Target, a bacterial UspA domain-containing protein: MERILVVMKPANTNFLAGIHALNLAKRISAKVFFLLIFPYPPRQSGPHTEGQDEATLKRGVEGLIDEARSDGITVDYYTAYGNYESELVGFVQEKKVTLLVVENEPGQGNHAQRSKELLDKLHHRINCRIEVVNEKPNAQERKD

Starting nanobody (VHH): EVQLVESGGGLVQAGGSLRLSCVASGIDISNDTLAWYRQPPGNERDWVATIYKRLTFYADSVKGRFTVSRDNAKNTLYLQMNSLEPEDTATYYCWDFNTDIWGQGTLVTVSS

Computed backbone of the complex, before any changes:
């Protein structure tokens, strides 16, 4: 049975990775995990006052979970605070994840290159398939 | 053949409203994940809104002003755009996530 992990950060606002994972899970009867990773608590490492963004992300994920459970999908939701790579790798190992679904992080500059660099690092640390869901449109590459 | 055809674009004054339509043919979109994207002149295409079952999601720049909806009887996706700003000027595209099919776009121009 496939065990699909969706990893999300506060900057993930379109939820396409989550929607993709849930649609796949319905087709193949997979279990889905949502892992929401937040930076360190604000008291220590930096000025992370994103409590509103955390609440917004949780609310969106809770909506997706409610819809998924009404469709009979087995889905669980977790939060973690810490280093993104470390929390993700640990979760993959602990829950025996078989497919990791990530979304490109929106941001300035070369966000696509940063996502590629992260994926390159992850490939040697985890032993499961990784799928990147892009929010970037692709209309000029229409298929016949 | 699956086709998505956008309409409803045009020239509108700042503060005005427009309703865009995206009519699907060759596919039933009632259970699909659908989205609106826009491409401002000289820029990359940006996400605007997504509809998934009864849930809707919006980019921060359009929250409270834009509403995505669908009419399954007409096989049509809508984008209601209120309180338009010049920064909303773009070609608007609909996208069916399940089939990866895009429409050809409809131009919205918001004048000051």
């Amino acid at each position: 049975m496939e065990r699909i992990l969706v990893v999300m950060k506060p900057a993930n606002t379109n939820f396409l990775a989550g929607i993709h994972a849930l649609n796949l899970a319905k087709r193949i009867s997979a279990k889905v995990f949502f892992l929401l990773i937040f930076p360190y608590p604000p008291r220590q490492s930096g000025p992370h006052t994103e409590g509103q963004d955390e609440a917004t992300l949780k609310r969106g994920v809770e909506g997706l979970i409610d819809e998924a459970r009404s469709d009979g999908i087995t889905v669980d939701y977790y939060t973690a605070y810490g280093n993104y790579e470390s929390e993700l790798v640990g979760f993959v190992q602990e829950k025996k994840v078989t497919l990791l679904v990530v979304e490109n992080e929106p941001g300035q500059g070369n966000h696509a290159q940063r996502s590629k660099e992260l994926l390159d690092k992850l490939h040697h640390r985890i032993n499961c398939r990784i799928e990147v869901v892009n929010e970037k449109p692709n209309a000029q590459e229409r298929k016949d | 053949e699956v086709q998505l055809v956008e309409s409803g674009g045009g020239l509108v004054q700042a503060g005005g409203s427009l309703r865009l339509s995206c009519v699907a043919s060759g596919i039933d979109i009632s259970n699909d994940t659908l989205a609106w994207y826009r491409q401002p002149p000289g820029n990359e295409r940006d996400w605007v809104a997504t509809i998934y079952k009864r849930l809707t999601f919006y980019a921060d720049s359009v929250k409270g002003r834009f509403t995505v909806s669908r009419d399954n009887a007409k096989n049509t996706l809508y984008l209601q755009m209120n309180s338009l700003e010049p920064e909303d000027t773009a070609t608007y595209y609909c996208w069916d996530f399940n089939t990866d099919i895009w429409g050809q776009g409809t131009l919205v121009t918001v004048s000051s």

The site on the target combines a largely hydrophobic patch (F15, L16, I19 and L64, with H20 alongside), the acidic helix residues E67 and D71, and a loop running from E135 to N138. Numbering is sequential along each chain, with no antibody scheme applied. All structures and outcomes here are predictions about the interface, and none has been checked by experiment. Each step edits the template, meaning the best design so far.

## Step 1: positions 52 and 54

The edits are Y to R at position 52 and R to H at position 54, both in CDR2. Y52 rests on target I19 and L64, while R54 forms a salt bridge with target E67.

The variant ranks far worse, and it cannot be placed reliably on the target. Putting a charge on a hydrophobic patch and giving up a salt bridge could each be responsible.

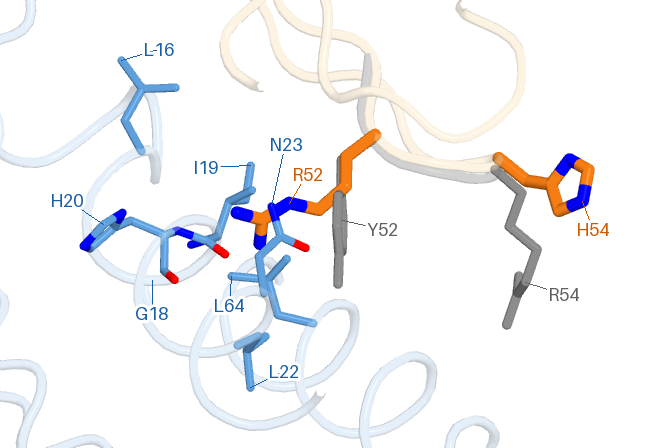
Y to R at position 52 and R to H at position 54, overlaid on the template's pose, with old side chains gray, new ones orange and target residues, including I19 and L64, blue. Each close-up shows one of several predicted models, with close polar atoms joined by dashes; the text counts only contacts that most of the models share.

## Step 2: positions 54 and 57

This step pairs R to K at position 54 with F to W at position 57. R54 pairs with target E67, and F57, also in CDR2, lies against target F15 and L64.

The predicted effect is negative, with the binding mode left uncertain. Charge and aromatic character are both conserved, so side-chain shape probably matters at one or both positions.

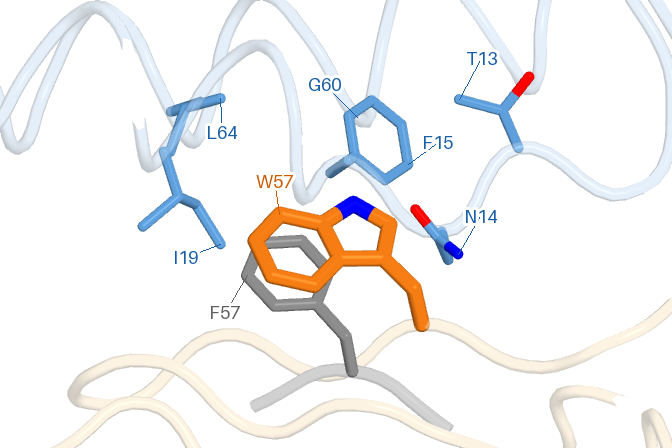
F to W at position 57, with target F15, I19 and L64.

## Step 3: position 100

The edit is D to N at position 100 in CDR3, where the aspartate has no consistent contact with the target.

It ranks better and becomes the template. N100 lies against target K136, and the pose shifts so that binder W95 and W102 reach target E135, with W102 also hydrogen bonding to the K136 backbone. Removing a negative charge may make it easier to approach a loop that carries E135.

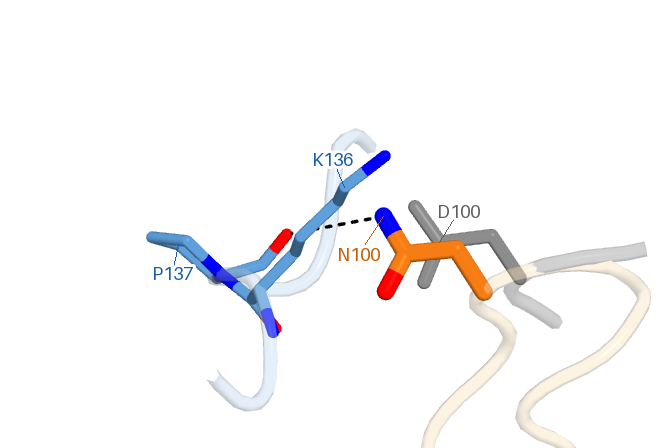
D to N at position 100, beside target K136 and P137.

## Step 4: position 52

Y to Q at position 52 replaces the ring that covers target I19 and L64.

Predicted affinity decreases sharply, and no dependable pose emerges. Since this edit stands alone, it suggests that the patch needs the broad surface of the ring, which a flexible polar side chain cannot supply.

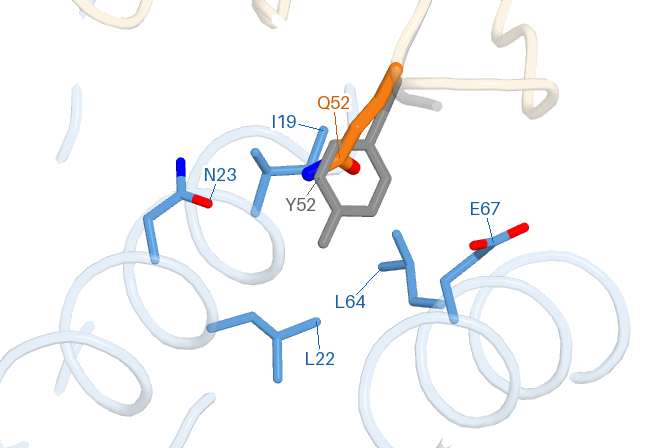
Y to Q at position 52, overlaid on the template's pose near target I19 and L64.

## Step 5: position 57

Next is F to V at position 57. In the current template, F57 touches target F15, G60 and L64.

This is predicted to be strongly deleterious, and the placement of the binder is uncertain. Valine is hydrophobic too, but probably too short to span those residues.

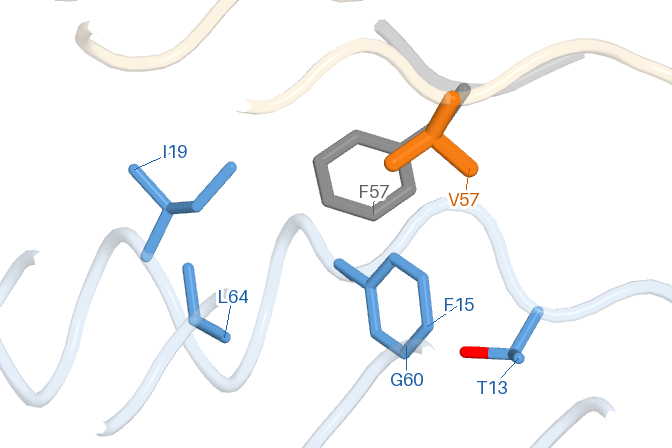
F to V at position 57, with target F15, G60 and L64.

## Step 6: position 57

F to G at position 57 removes the side chain facing target F15, G60 and L64.

The design ranks far lower and has no trustworthy pose. Lost packing is again the likely cause, and glycine may also loosen the backbone.

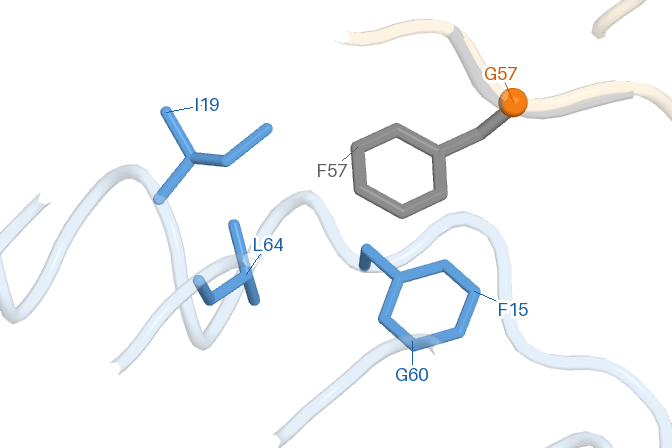
F to G at position 57, overlaid on the template's pose near target F15, G60 and L64.

## Step 7: positions 54 and 57

R to F at position 54 comes with F to D at position 57. The arginine bridges to target E67, and the original ring sits on target F15, G60 and L64.

The predicted effect is strongly negative, with no clear docking arrangement. An aspartate would be costly to bury on that patch, and phenylalanine cannot form the salt bridge, but the two effects cannot be separated here.

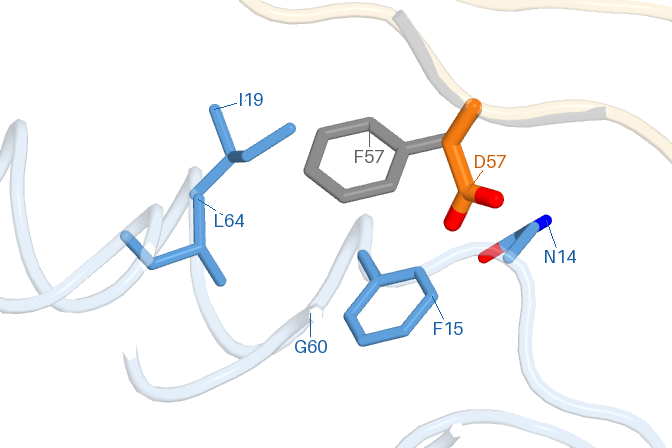
F to D at position 57, overlaid on the template's pose near target F15, G60 and L64.

## Step 8: position 97

In CDR3, F to L at position 97 changes a residue that contacts target L16, I19 and H20.

The edit is predicted to be neutral, so the template keeps F97. L97 holds only target L16. The pose shifts: binder Y37 and W95 move from target E135 to P137, and target K136 trades its contact with binder N100 for a salt bridge with binder D46. These gains and losses may roughly cancel.

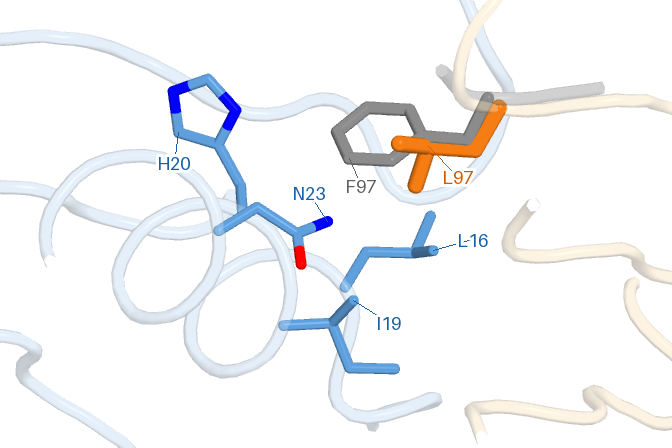
F to L at position 97, with target L16, I19 and H20.

## Step 9: position 33

T to L at position 33 enlarges a CDR1 residue that sits against target I19.

The variant ranks far worse, and its pose is unresolved. Although leucine matches I19 chemically, there may be room here only for a small side chain.

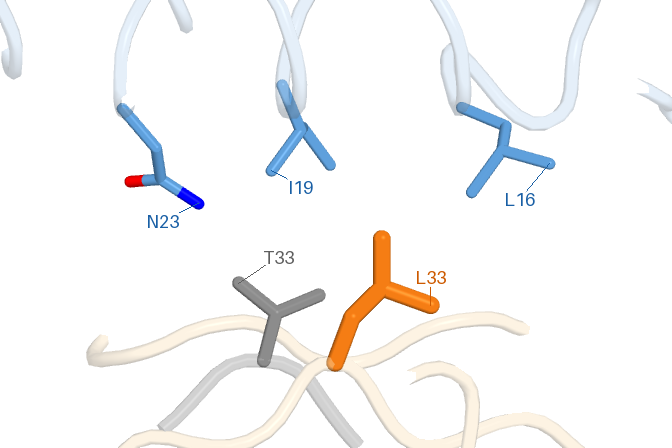
T to L at position 33, with target L16, I19 and N23.

## Step 10: positions 32 and 98

The edits are D to N at position 32 in CDR1 and N to D at position 98 in CDR3. Neither original residue keeps a stable contact with the target.

Together they are predicted to be beneficial, and both enter the template. The new residues make no lasting contact either, so the contacts do not explain the gain, and neither edit can be credited alone.

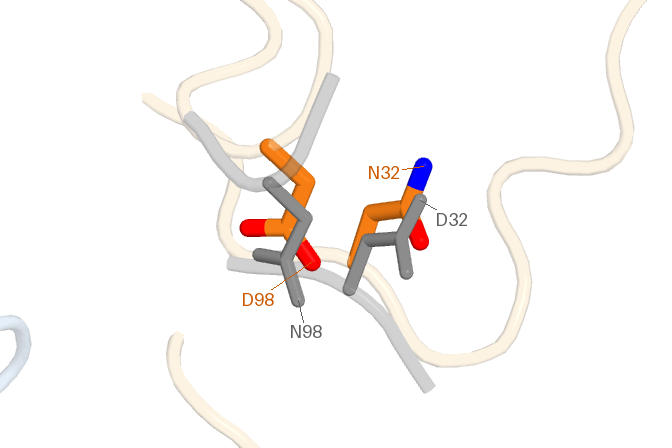
D to N at position 32 and N to D at position 98, with no target residue close enough to draw.

## Step 11: position 95

W to T at position 95 swaps out a large CDR3 ring touching target L16 and E135.

Predicted affinity decreases greatly. T95 has no steady partner, and as the pose shifts, binder N100 loses target K136 and binder F57 moves from target G60 to I19. The tryptophan probably braces the binder between the hydrophobic patch and the loop.

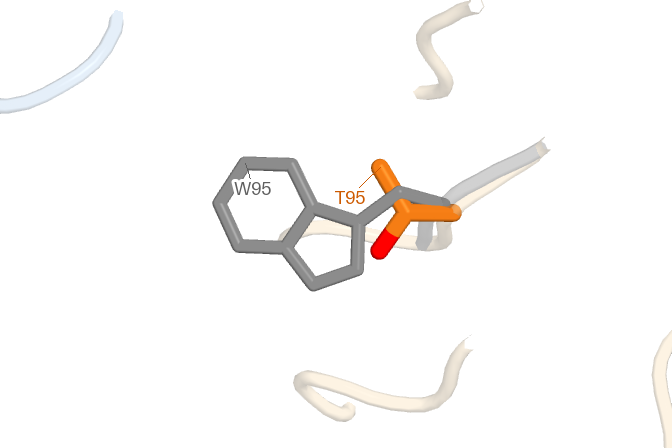
W to T at position 95, with the template overlaid on the new pose and no target residue close enough to draw.

## Step 12: position 53

The edit is K to Y at position 53 in CDR2. The lysine lies along target E67 and forms a salt bridge with target D71, while sitting near the like charge of target K26.

The result ranks far lower, with no reliable pose. The pairing with D71 seems to be worth more than any relief from repulsion by K26.

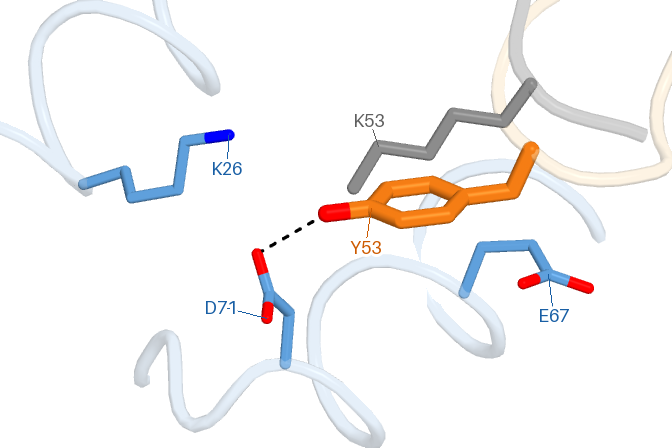
K to Y at position 53, with target K26, E67 and D71.

## Step 13: position 54

R to Y at position 54 replaces the arginine that leans on target E67 and pairs with its charge.

The predicted effect is large and negative. Y54 finds no consistent contact. Binder K53 picks up a salt bridge with E67, and binder T50 and K63 gain hydrogen bonds to the target's N14 backbone and T56, respectively. These apparently cannot make up for the arginine.

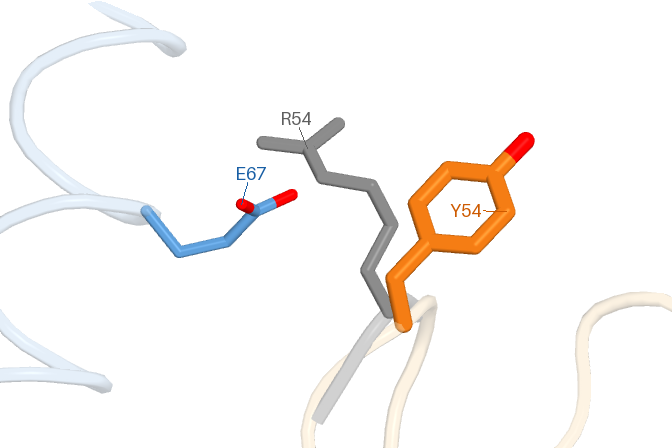
R to Y at position 54, with target E67.

## Step 14: position 97

F to Y at position 97 adds a hydroxyl to a ring that, in this template, touches target L16.

Predicted affinity increases, and Y97 is carried forward. The ring stays on L16 and gains a hydrogen bond to target H20. Unlike the leucine tried earlier, tyrosine adds a polar interaction to the packing, which likely explains the gain.

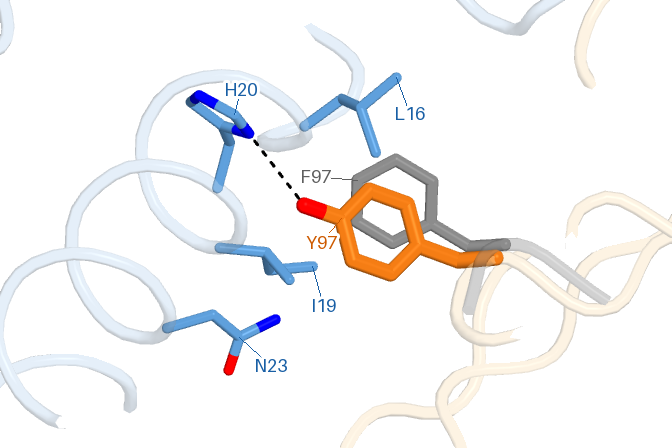
F to Y at position 97, with target L16, I19 and H20.

## Step 15: positions 53 and 97

K to N at position 53 is combined with Y to A at position 97. K53 contacts target E67 and D71, while Y97 engages target L16 and H20.

The pair ranks far worse and cannot be positioned with confidence. Asparagine lacks the charge for a salt bridge, and alanine lacks both ring and hydroxyl, so either loss could contribute.

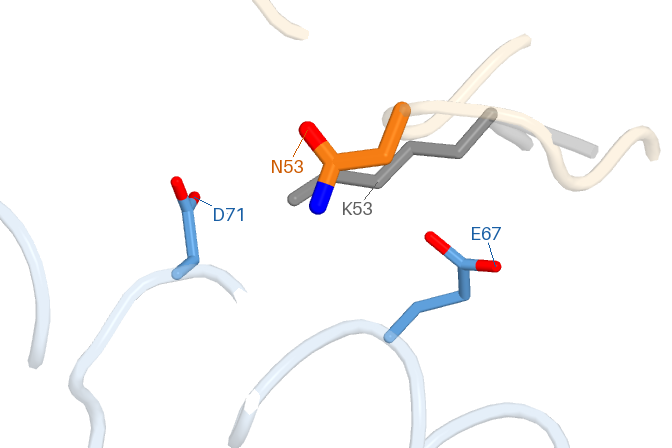
K to N at position 53, with target E67 and D71.

## Step 16: position 57

F to V at position 57 is now made on the updated template, where F57 still covers target F15, G60 and L64.

It is again predicted to be strongly deleterious. V57 reaches only target F15, while binder L55 loses target E67 and binder W95 loses target E135. This supports the idea that valine is too short for the patch.

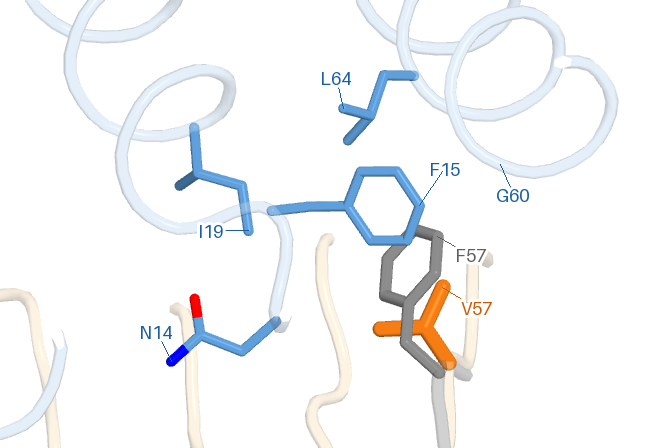
F to V at position 57, shown with target F15, I19, G60 and L64.

## The resulting design

The best design ranks far better than the start. It carries D to N at position 32, F to Y at position 97, N to D at position 98 and D to N at position 100, and its interface is predicted with confidence.

Final sequence: EVQLVESGGGLVQAGGSLRLSCVASGIDISNNTLAWYRQPPGNERDWVATIYKRLTFYADSVKGRFTVSRDNAKNTLYLQMNSLEPEDTATYYCWDYDTNIWGQGTLVTVSS

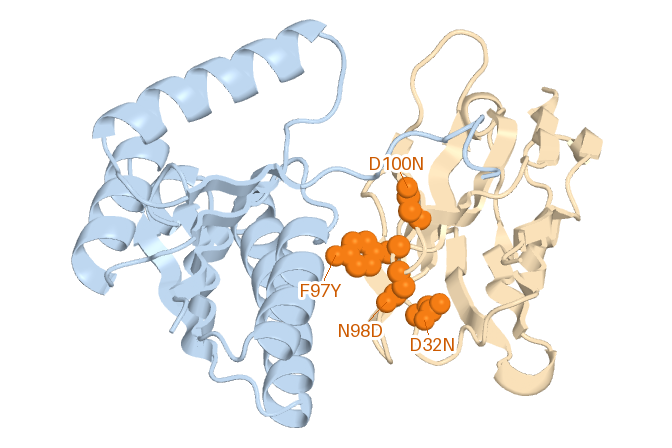
The whole final complex, with the target pale blue, the binder pale orange and side chains that differ from the start as orange spheres.

The predictions favor a binder that covers target F15, L16, I19 and L64 with aromatic side chains: Y52, F57 and W95. Binder position 97 tolerates leucine but does best with tyrosine, which also hydrogen bonds to target H20. Beside this patch, binder K53 and R54 supply positive charges for target D71 and E67. At the loop, a neutral N100 is preferred to aspartate, in a pose that brings framework W102 against target E135 and K136. Binder N32 and D98 are favored as a pair, for reasons that remain unclear.

The predictions argue against small or polar replacements for the rings at binder positions 52, 57 and 95, added bulk at position 33, and loss of the positive charge at position 53 or 54.